The target is 2,3,4,5-tetrahydropyridine-2,6-dicarboxylate N-acetyltransferase from Planctomycetota.

Target sequence: MSFSRLLWKFAEIKRLSFARIRSKWFAVCGAAVGAKCLFGCKSRIDRPWTTKFGTRCVLEPDVWFDVVSDDAEIVVGDHVFIGRGTHLLISDGVSIGDHCLIGDGVVISDHKHNTFSGELIDGQGCSSDRITIGDGVLLCVGSVILQGVHIGEGAIVGPGAVVSQDVKPGSIVGSPPARMLGMREGNV

Starting minibinder: DDDDFSRFVIFASLIRMMAKLIERGGDLAQARRLLKRLKEVFGHSGNPRMNKKLKAAEKRLDEAEKS

The two are predicted to dock like this:
């Protein structure tokens, strides 16, 4: 093994050690964190007392649990991987089952913005519906999960798909390829 | 065709995710589960590009499990 490869290996051990320390720090701040979790740098968990992690969860760098309510409930199972830059915007709650793989840049939002001028839906102060993600769900890069969606166990959500309806267990959902909608005029 | 392209894009994304599980010192059992799932969902397509990538991914996982 070359000296450069050895130095890189030591740097990797250091990175993993800090990832473990970050997981313990969030536990001190009130989150429930199971054994052997690894939280990447710049990970952020707002209102950490709202969040529970099982064992062996991995959060890559820049993952943001953007929790806007003290009474929200976020439950993450065992062996869950959350990719770089994924953003959870949560006011009511989300559950993520065991062995889920969540890609980079995924958005999970239980918060619905009211249309036009911020008017509220009758009888509600802020419109939100809990999200449930079953065991073994695969959320590919850039997918978006909207409020009130229930994703059945073992489902696969393709890259860039926006999920606004429930997904049956074991199913594969995706978005269509890009298509041309028109051309801008004026070119020569 | 469009369905074949869309399925390949999903497959490629999942292969990349498997690579991250192996590289990050993640749960190799979870990577093995993902590989098994990829074979079940995509391994019967007859697509030589997918089959080649599946073989390469399995070899990489086998090597990681030995160390």
């Amino acid at each position: 093994m070359s000296f450069s490869r050895l130095l890189w290996k030591f740097a990797e051990i250091k990175r993993l050690s800090f990832a473990r320390i970050r997981s313990k720090w969030f536990a001190v701040c009130g989150a429930a964190v199971g054994a052997k979790c690894l939280f990447g740098c710049k990970s952020r968990i707002d209102r950490p007392w709202t969040t529970k992690f099982g064992t062996r969860c991995v959060l890559e760098p820049d993952v943001w649990f953007d929790v806007v309510s003290d009474d929200a409930e976020i439950v993450v199972g065992d062996h869950v991987f959350i990719g770089r830059g994924t953003h959870l915007l949560i006011s009511d709650g989300v559950s993520i089952g065991d062995h889920c793989l969540i890609g980079d840049g995924v958005v999970i939002s239980d918060h619905k913005h009211n249309t036009f001028s911020g008017e509220l839906i009758d009888g509600q102060g802020c419109s939100s519906d809990r999200i449930t993600i079953g065991d073994g769900v695969l959320l590919c890069v850039g997918s978006v999960i909207l409020q009130g969606v229930h994703i059945g166990e073992g489902a696969i959500v393709g890259p860039g798909a926006v999920v606004s309806q429930d997904v049956k267990p074991g199913s594969i959902v995706g978005s269509p390829p890009a298509r041309m909608l028109g051309m801008r005029e004026g070119n020569v | 065709d469009d369905d074949d392209f869309s399925r390949f894009v999903i497959f490629a994304s999942l292969i990349r995710m498997m690579a991250k599980l192996i590289e990050r010192g993640g749960d190799l059992a979870q990577a093995r589960r993902l590989l098994k799932r990829l074979k079940e969902v995509f391994g019967h397509s007859g697509n030589p590009r997918m089959n080649k990538k599946l073989k390469a991914a399995e070899k990489r996982l086998d090597e990681a499990e030995k160390s």

All structures and binding effects described here are computed predictions, not measurements.

## Design 1

R7->V + I10->W + L21->V is predicted to impair binding severely. In the starting binder's first helix, R7 grazes target I172, I10 rests on target G158 and P159, and L21 meets target F81 and L101. The mutant cannot be placed reliably. Tryptophan may be too bulky, or valine too short at 21, but the effects cannot be separated. The starting design remains the current lead.

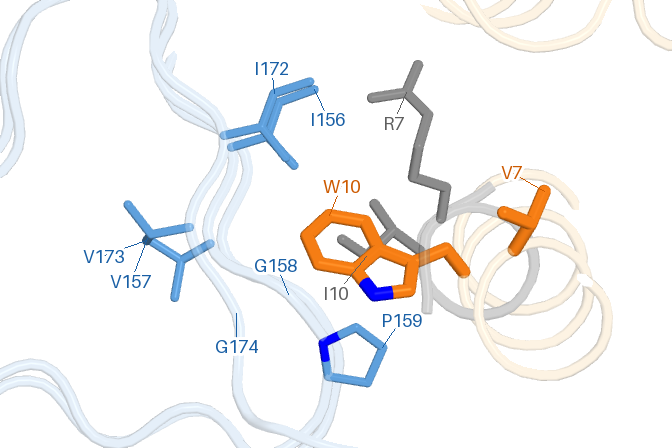
I10->W and R7->V near target G158, P159 and I172, with old side chains gray, new ones orange and target residues blue. Throughout, dashed lines are the polar contacts of just the one model drawn; the text follows the consensus of the predictions, so the two can differ.

## Design 2

F5->L leaves predicted binding essentially unchanged and is not kept. Either side chain, early in helix 1, lies against target P177, so this contact does not seem to need an aromatic ring.

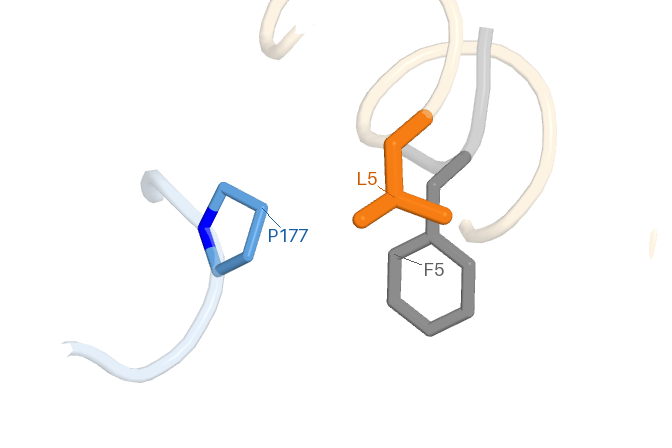
F5->L beside target P177.

## Design 3

S13->I, midway along helix 1, is predicted to impair binding. Serine sits against target C140. Isoleucine also reaches target V141 and P159, but binder V9 loses its own contact with that proline. The branched side chain may crowd a spot better suited to a small one, and serine stays.

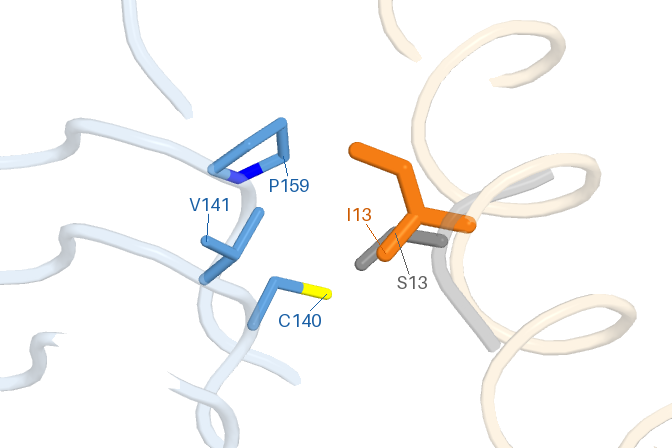
S13->I with target C140, V141 and P159.

## Design 4

L14->P is predicted to impair binding drastically and is discarded. Leucine nestles among target L138, C140 and I156, whereas the proline variant has no dependable modelled position. Proline shrinks the hydrophobic side chain and lacks the amide hydrogen a helix needs, so it probably disturbs both the contact and helix 1 itself.

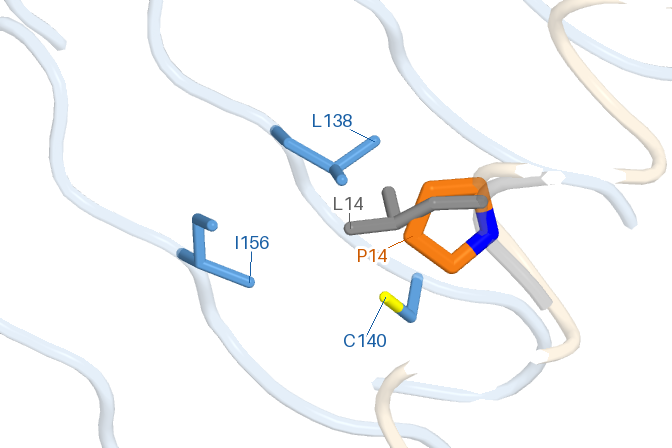
L14->P with target L138, C140 and I156.

## Design 5

In helix 2, L34->F is predicted to impair binding, so leucine stays. Both residues touch target L101 and L138, but the surroundings shift. Binder D2, Q30 and R33 lose packing against target P177, L101 and H99, respectively, while binder M17 and D27 gain packing against target C140 and H79. The larger ring may prop its neighbours away from the surface.

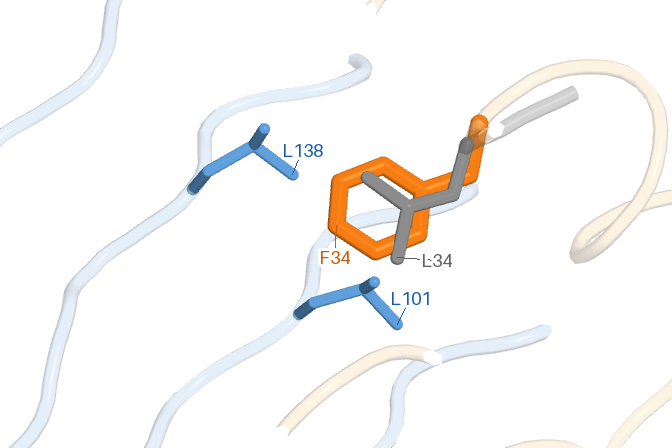
L34->F beside target L101 and L138.

## Design 6

D27->Y is predicted to improve binding and gives us a new lead. Near the start of helix 2, aspartate hydrogen-bonds to target H79; tyrosine instead lies against target L38, V58 and F81. Binder V41 also gains target I156. Covering the hydrophobic patch apparently outweighs the losses, which include binder Q30's hydrogen bond to the H79 backbone and binder D2's contact with target P177.

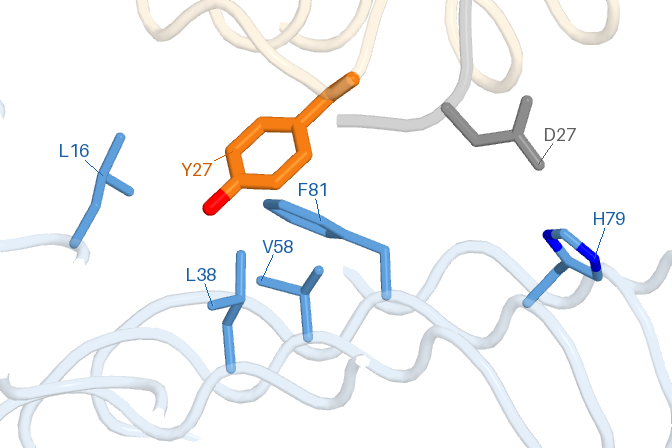
D27->Y among target L38, V58, H79 and F81.

## Design 7

Made on the Y27 lead, M17->N is predicted to impair binding and is dropped. Methionine reaches from helix 1 to target L101, which the shorter, polar asparagine only brushes. Binder S13 and L14 also lose target C140 and I156, respectively. New contacts from binder R24 and G25 to target R15 do not seem to compensate for the looser hydrophobic packing.

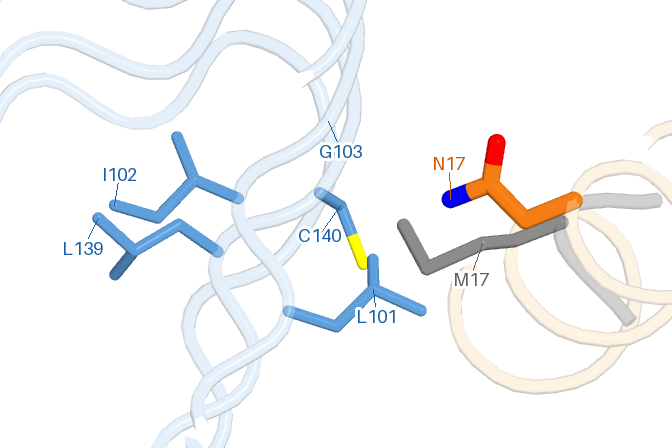
M17->N near target L101, G103 and C140.

## Design 8

L21->N is predicted to impair binding sharply, and the current lead stands. Both side chains, late in helix 1, contact target F81, so the contacts alone do not explain the drop. One possibility is the cost of burying a polar amide against an aromatic ring without a hydrogen-bond partner.

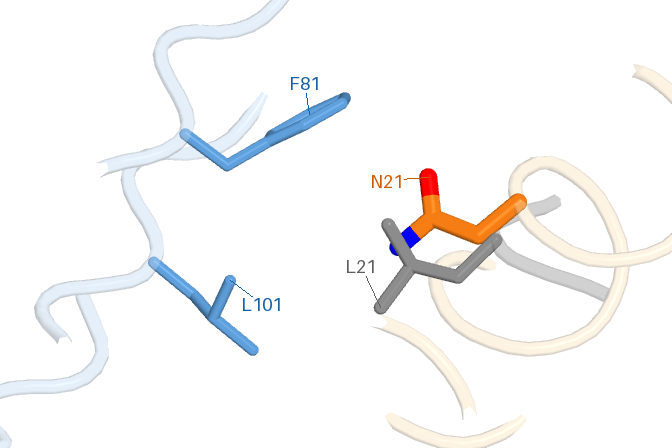
L21->N beside target F81 and L101.

## Design 9

I10->S is predicted to impair binding and is set aside. Isoleucine fits against target G158, while serine merely skims it and target C140, P159 and I172. Binder S6 gains a hydrogen bond to the target S175 backbone, and binder F42 meets I172. Still, glycine leaves room for a partner's side chain, and serine probably underfills it.

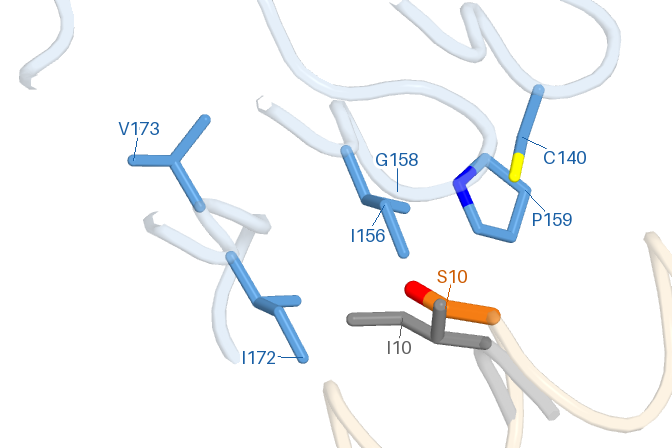
I10->S near target C140, G158, P159 and I172.

## Design 10

Q30->F is predicted to improve binding, and it joins Y27 in the current lead. By now the glutamine in helix 2 makes only glancing contact with target R56 and L101. Phenylalanine settles against target V58, H79, V80, F81 and L101, and binder R37 picks up target L138. The ring likely fills a largely nonpolar hollow adjoining the patch under Y27.

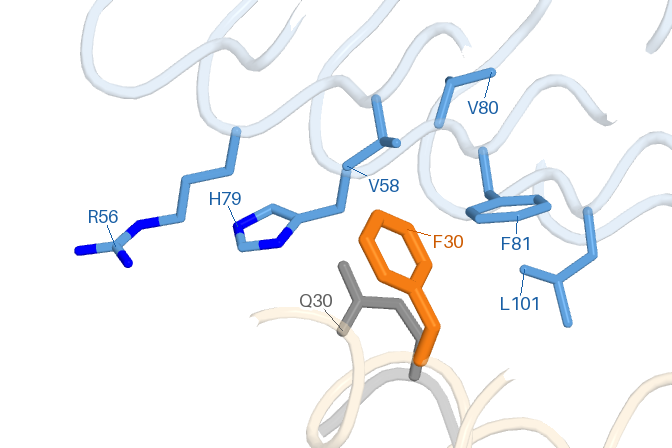
Q30->F among target V58, H79, V80, F81 and L101.

## Design 11

With F5->R + S6->A + R7->M, predicted binding stays about level, and none is kept. Arginine gives up F5's contact with target P177, and alanine loses S6's faint touch on target S175 and P177. Methionine engages target I172 more fully than R7 does. These effects may cancel, or this end of helix 1 may matter little.

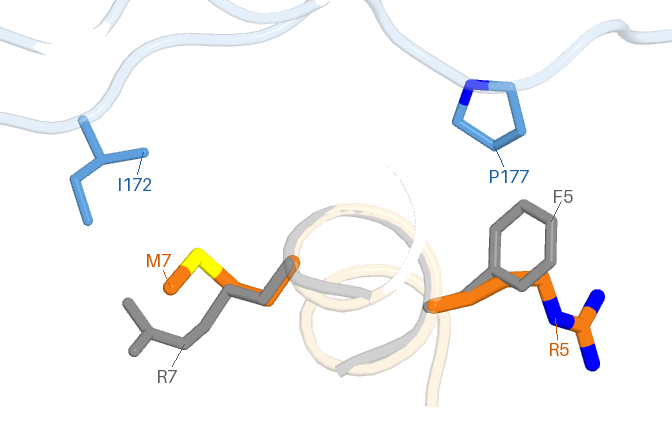
R7->M and F5->R with target I172 and P177.

## Design 12

S6->V makes no appreciable difference to predicted binding and is not adopted. Valine contacts target G174 in place of serine's marginal approach to target S175 and P177. A small nonpolar contact on this loop appears to add little.

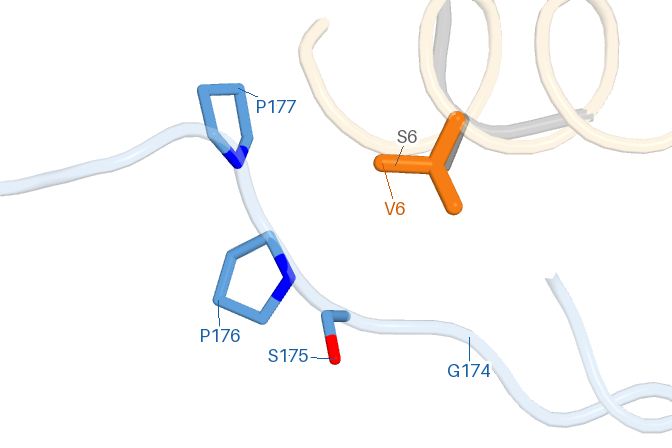
S6->V beside target G174, S175, P176 and P177.

## Design 13

Together, S6->E + G26->E + R33->Y are predicted to improve binding, and all three enter the current lead. E6 rests on target P177, which serine hardly reaches. At the start of helix 2, where glycine has no lasting contact, E26 forms a salt bridge with target R15 and lies along target L16 and L38. Y33 loses arginine's hydrogen bond to target H99 but keeps the packing and adds target L101.

Elsewhere, binder Y27 gains a hydrogen bond to target E60, and binder I10 reaches target I172. Binder R24 now lies against R15, losing both its E60 salt bridge and its proximity to the like-charged target R84, while binder L34 loses target L138. Charge pairing and wider nonpolar coverage are plausible causes, but no single mutation can take the credit.

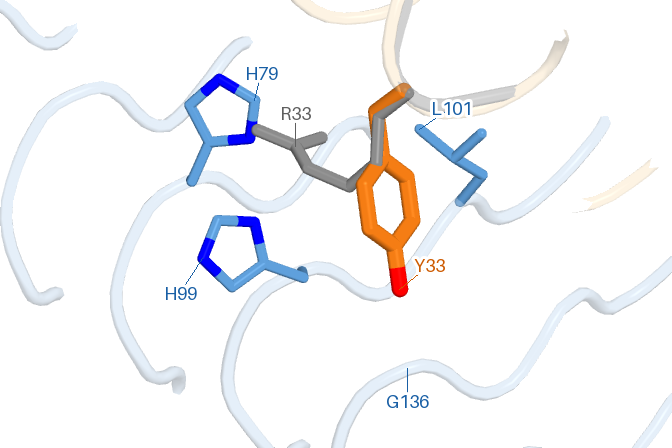
R33->Y with target H79, H99, L101 and G136.

## Design 14

Predicted binding holds steady with V9->I, so valine stays. The extra carbon turns a marginal touch from helix 1 on target P159 into proper packing, apparently too small a gain to matter.

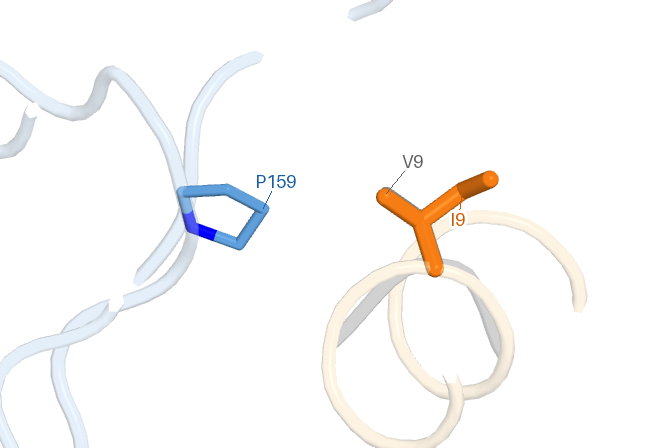
V9->I beside target P159.

## Design 15

A29->E is predicted to be about neutral for binding and is not retained. Alanine in helix 2 has no stable target partner, whereas glutamate forms a salt bridge with target R56. The cost of taking water away from the charges may offset their attraction.

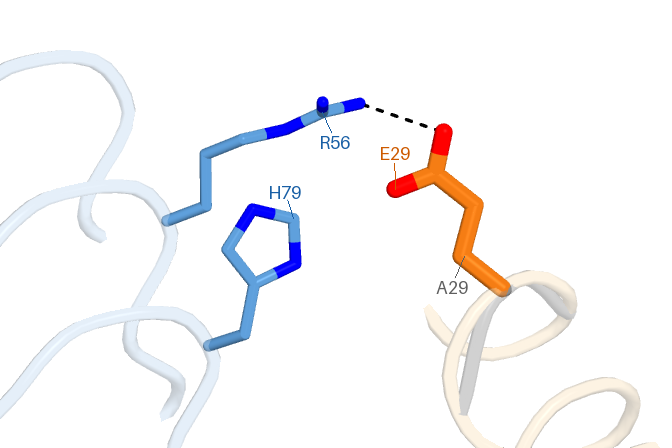
A29->E near target R56 and H79.

## Design 16

S67->A has no evident effect on predicted binding, and the current lead is unchanged. This is the binder's C-terminal residue, where neither side chain makes sustained contact with the target.

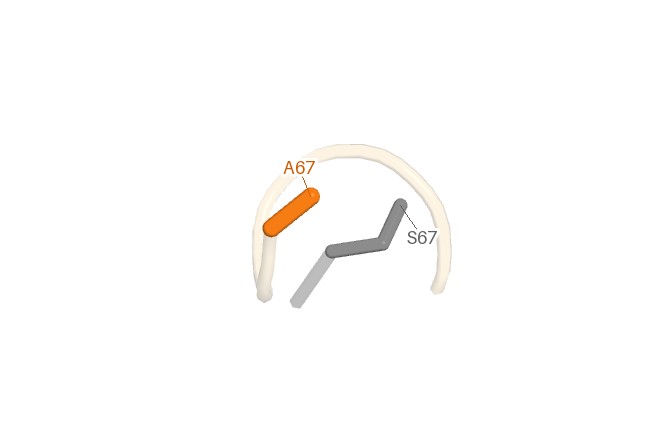
S67->A, with no target residue close enough to draw.

## Design 17

For D2->R + A12->L + A29->E, predicted binding is much the same, and the set is not carried forward. None of the original residues holds a target contact in the current lead. R2 just grazes target P176 and P177, L12 finds no partner, and E29 again pairs with target R56 without apparent benefit.

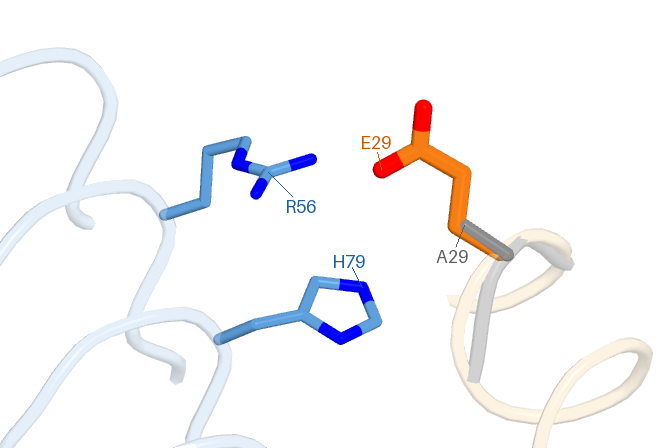
A29->E with target R56 and H79.

## What the predictions favor

The best overall is design 13, which carries S6->E + G26->E + D27->Y + Q30->F + R33->Y and is predicted to bind far better than the start.

Final sequence: DDDDFERFVIFASLIRMMAKLIERGEYLAFARYLLKRLKEVFGHSGNPRMNKKLKAAEKRLDEAEKS

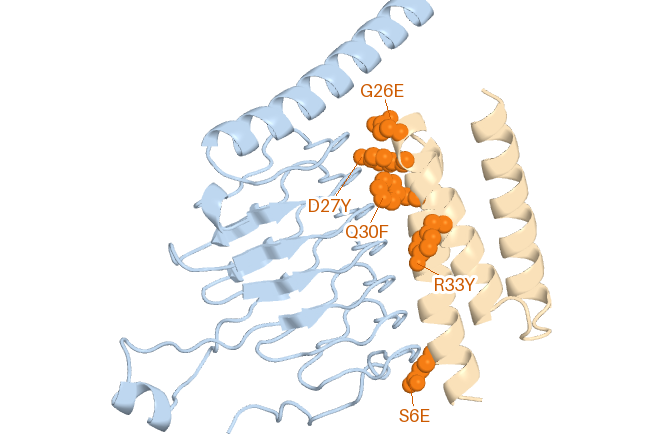
The final complex, with the target pale blue, the binder pale orange and side chains that differ from the start as orange spheres.

On helix 2, the predictions favor aromatic residues at binder positions 27 and 30, covering the target surface around V58 and F81; each helps as a single mutation. E6, E26 and Y33 are supported only as a group. Position 34 prefers leucine to phenylalanine, so a ring does not help everywhere.

On helix 1, they favor keeping hydrophobic I10, L14, M17 and L21 along the target strip from G158 through L138 and L101 to F81, with a small residue at 13. Binder K20 retains salt bridges to target E60 and D104, and binder R37 hydrogen-bonds to the backbone of target G136 and G154, though neither is tested by mutation.

Changes near the binder's termini and a salt bridge from position 29 offer little predicted gain. The mutations to avoid are short polar residues at 10, 17 and 21, proline at 14, and added bulk at 13 or 34.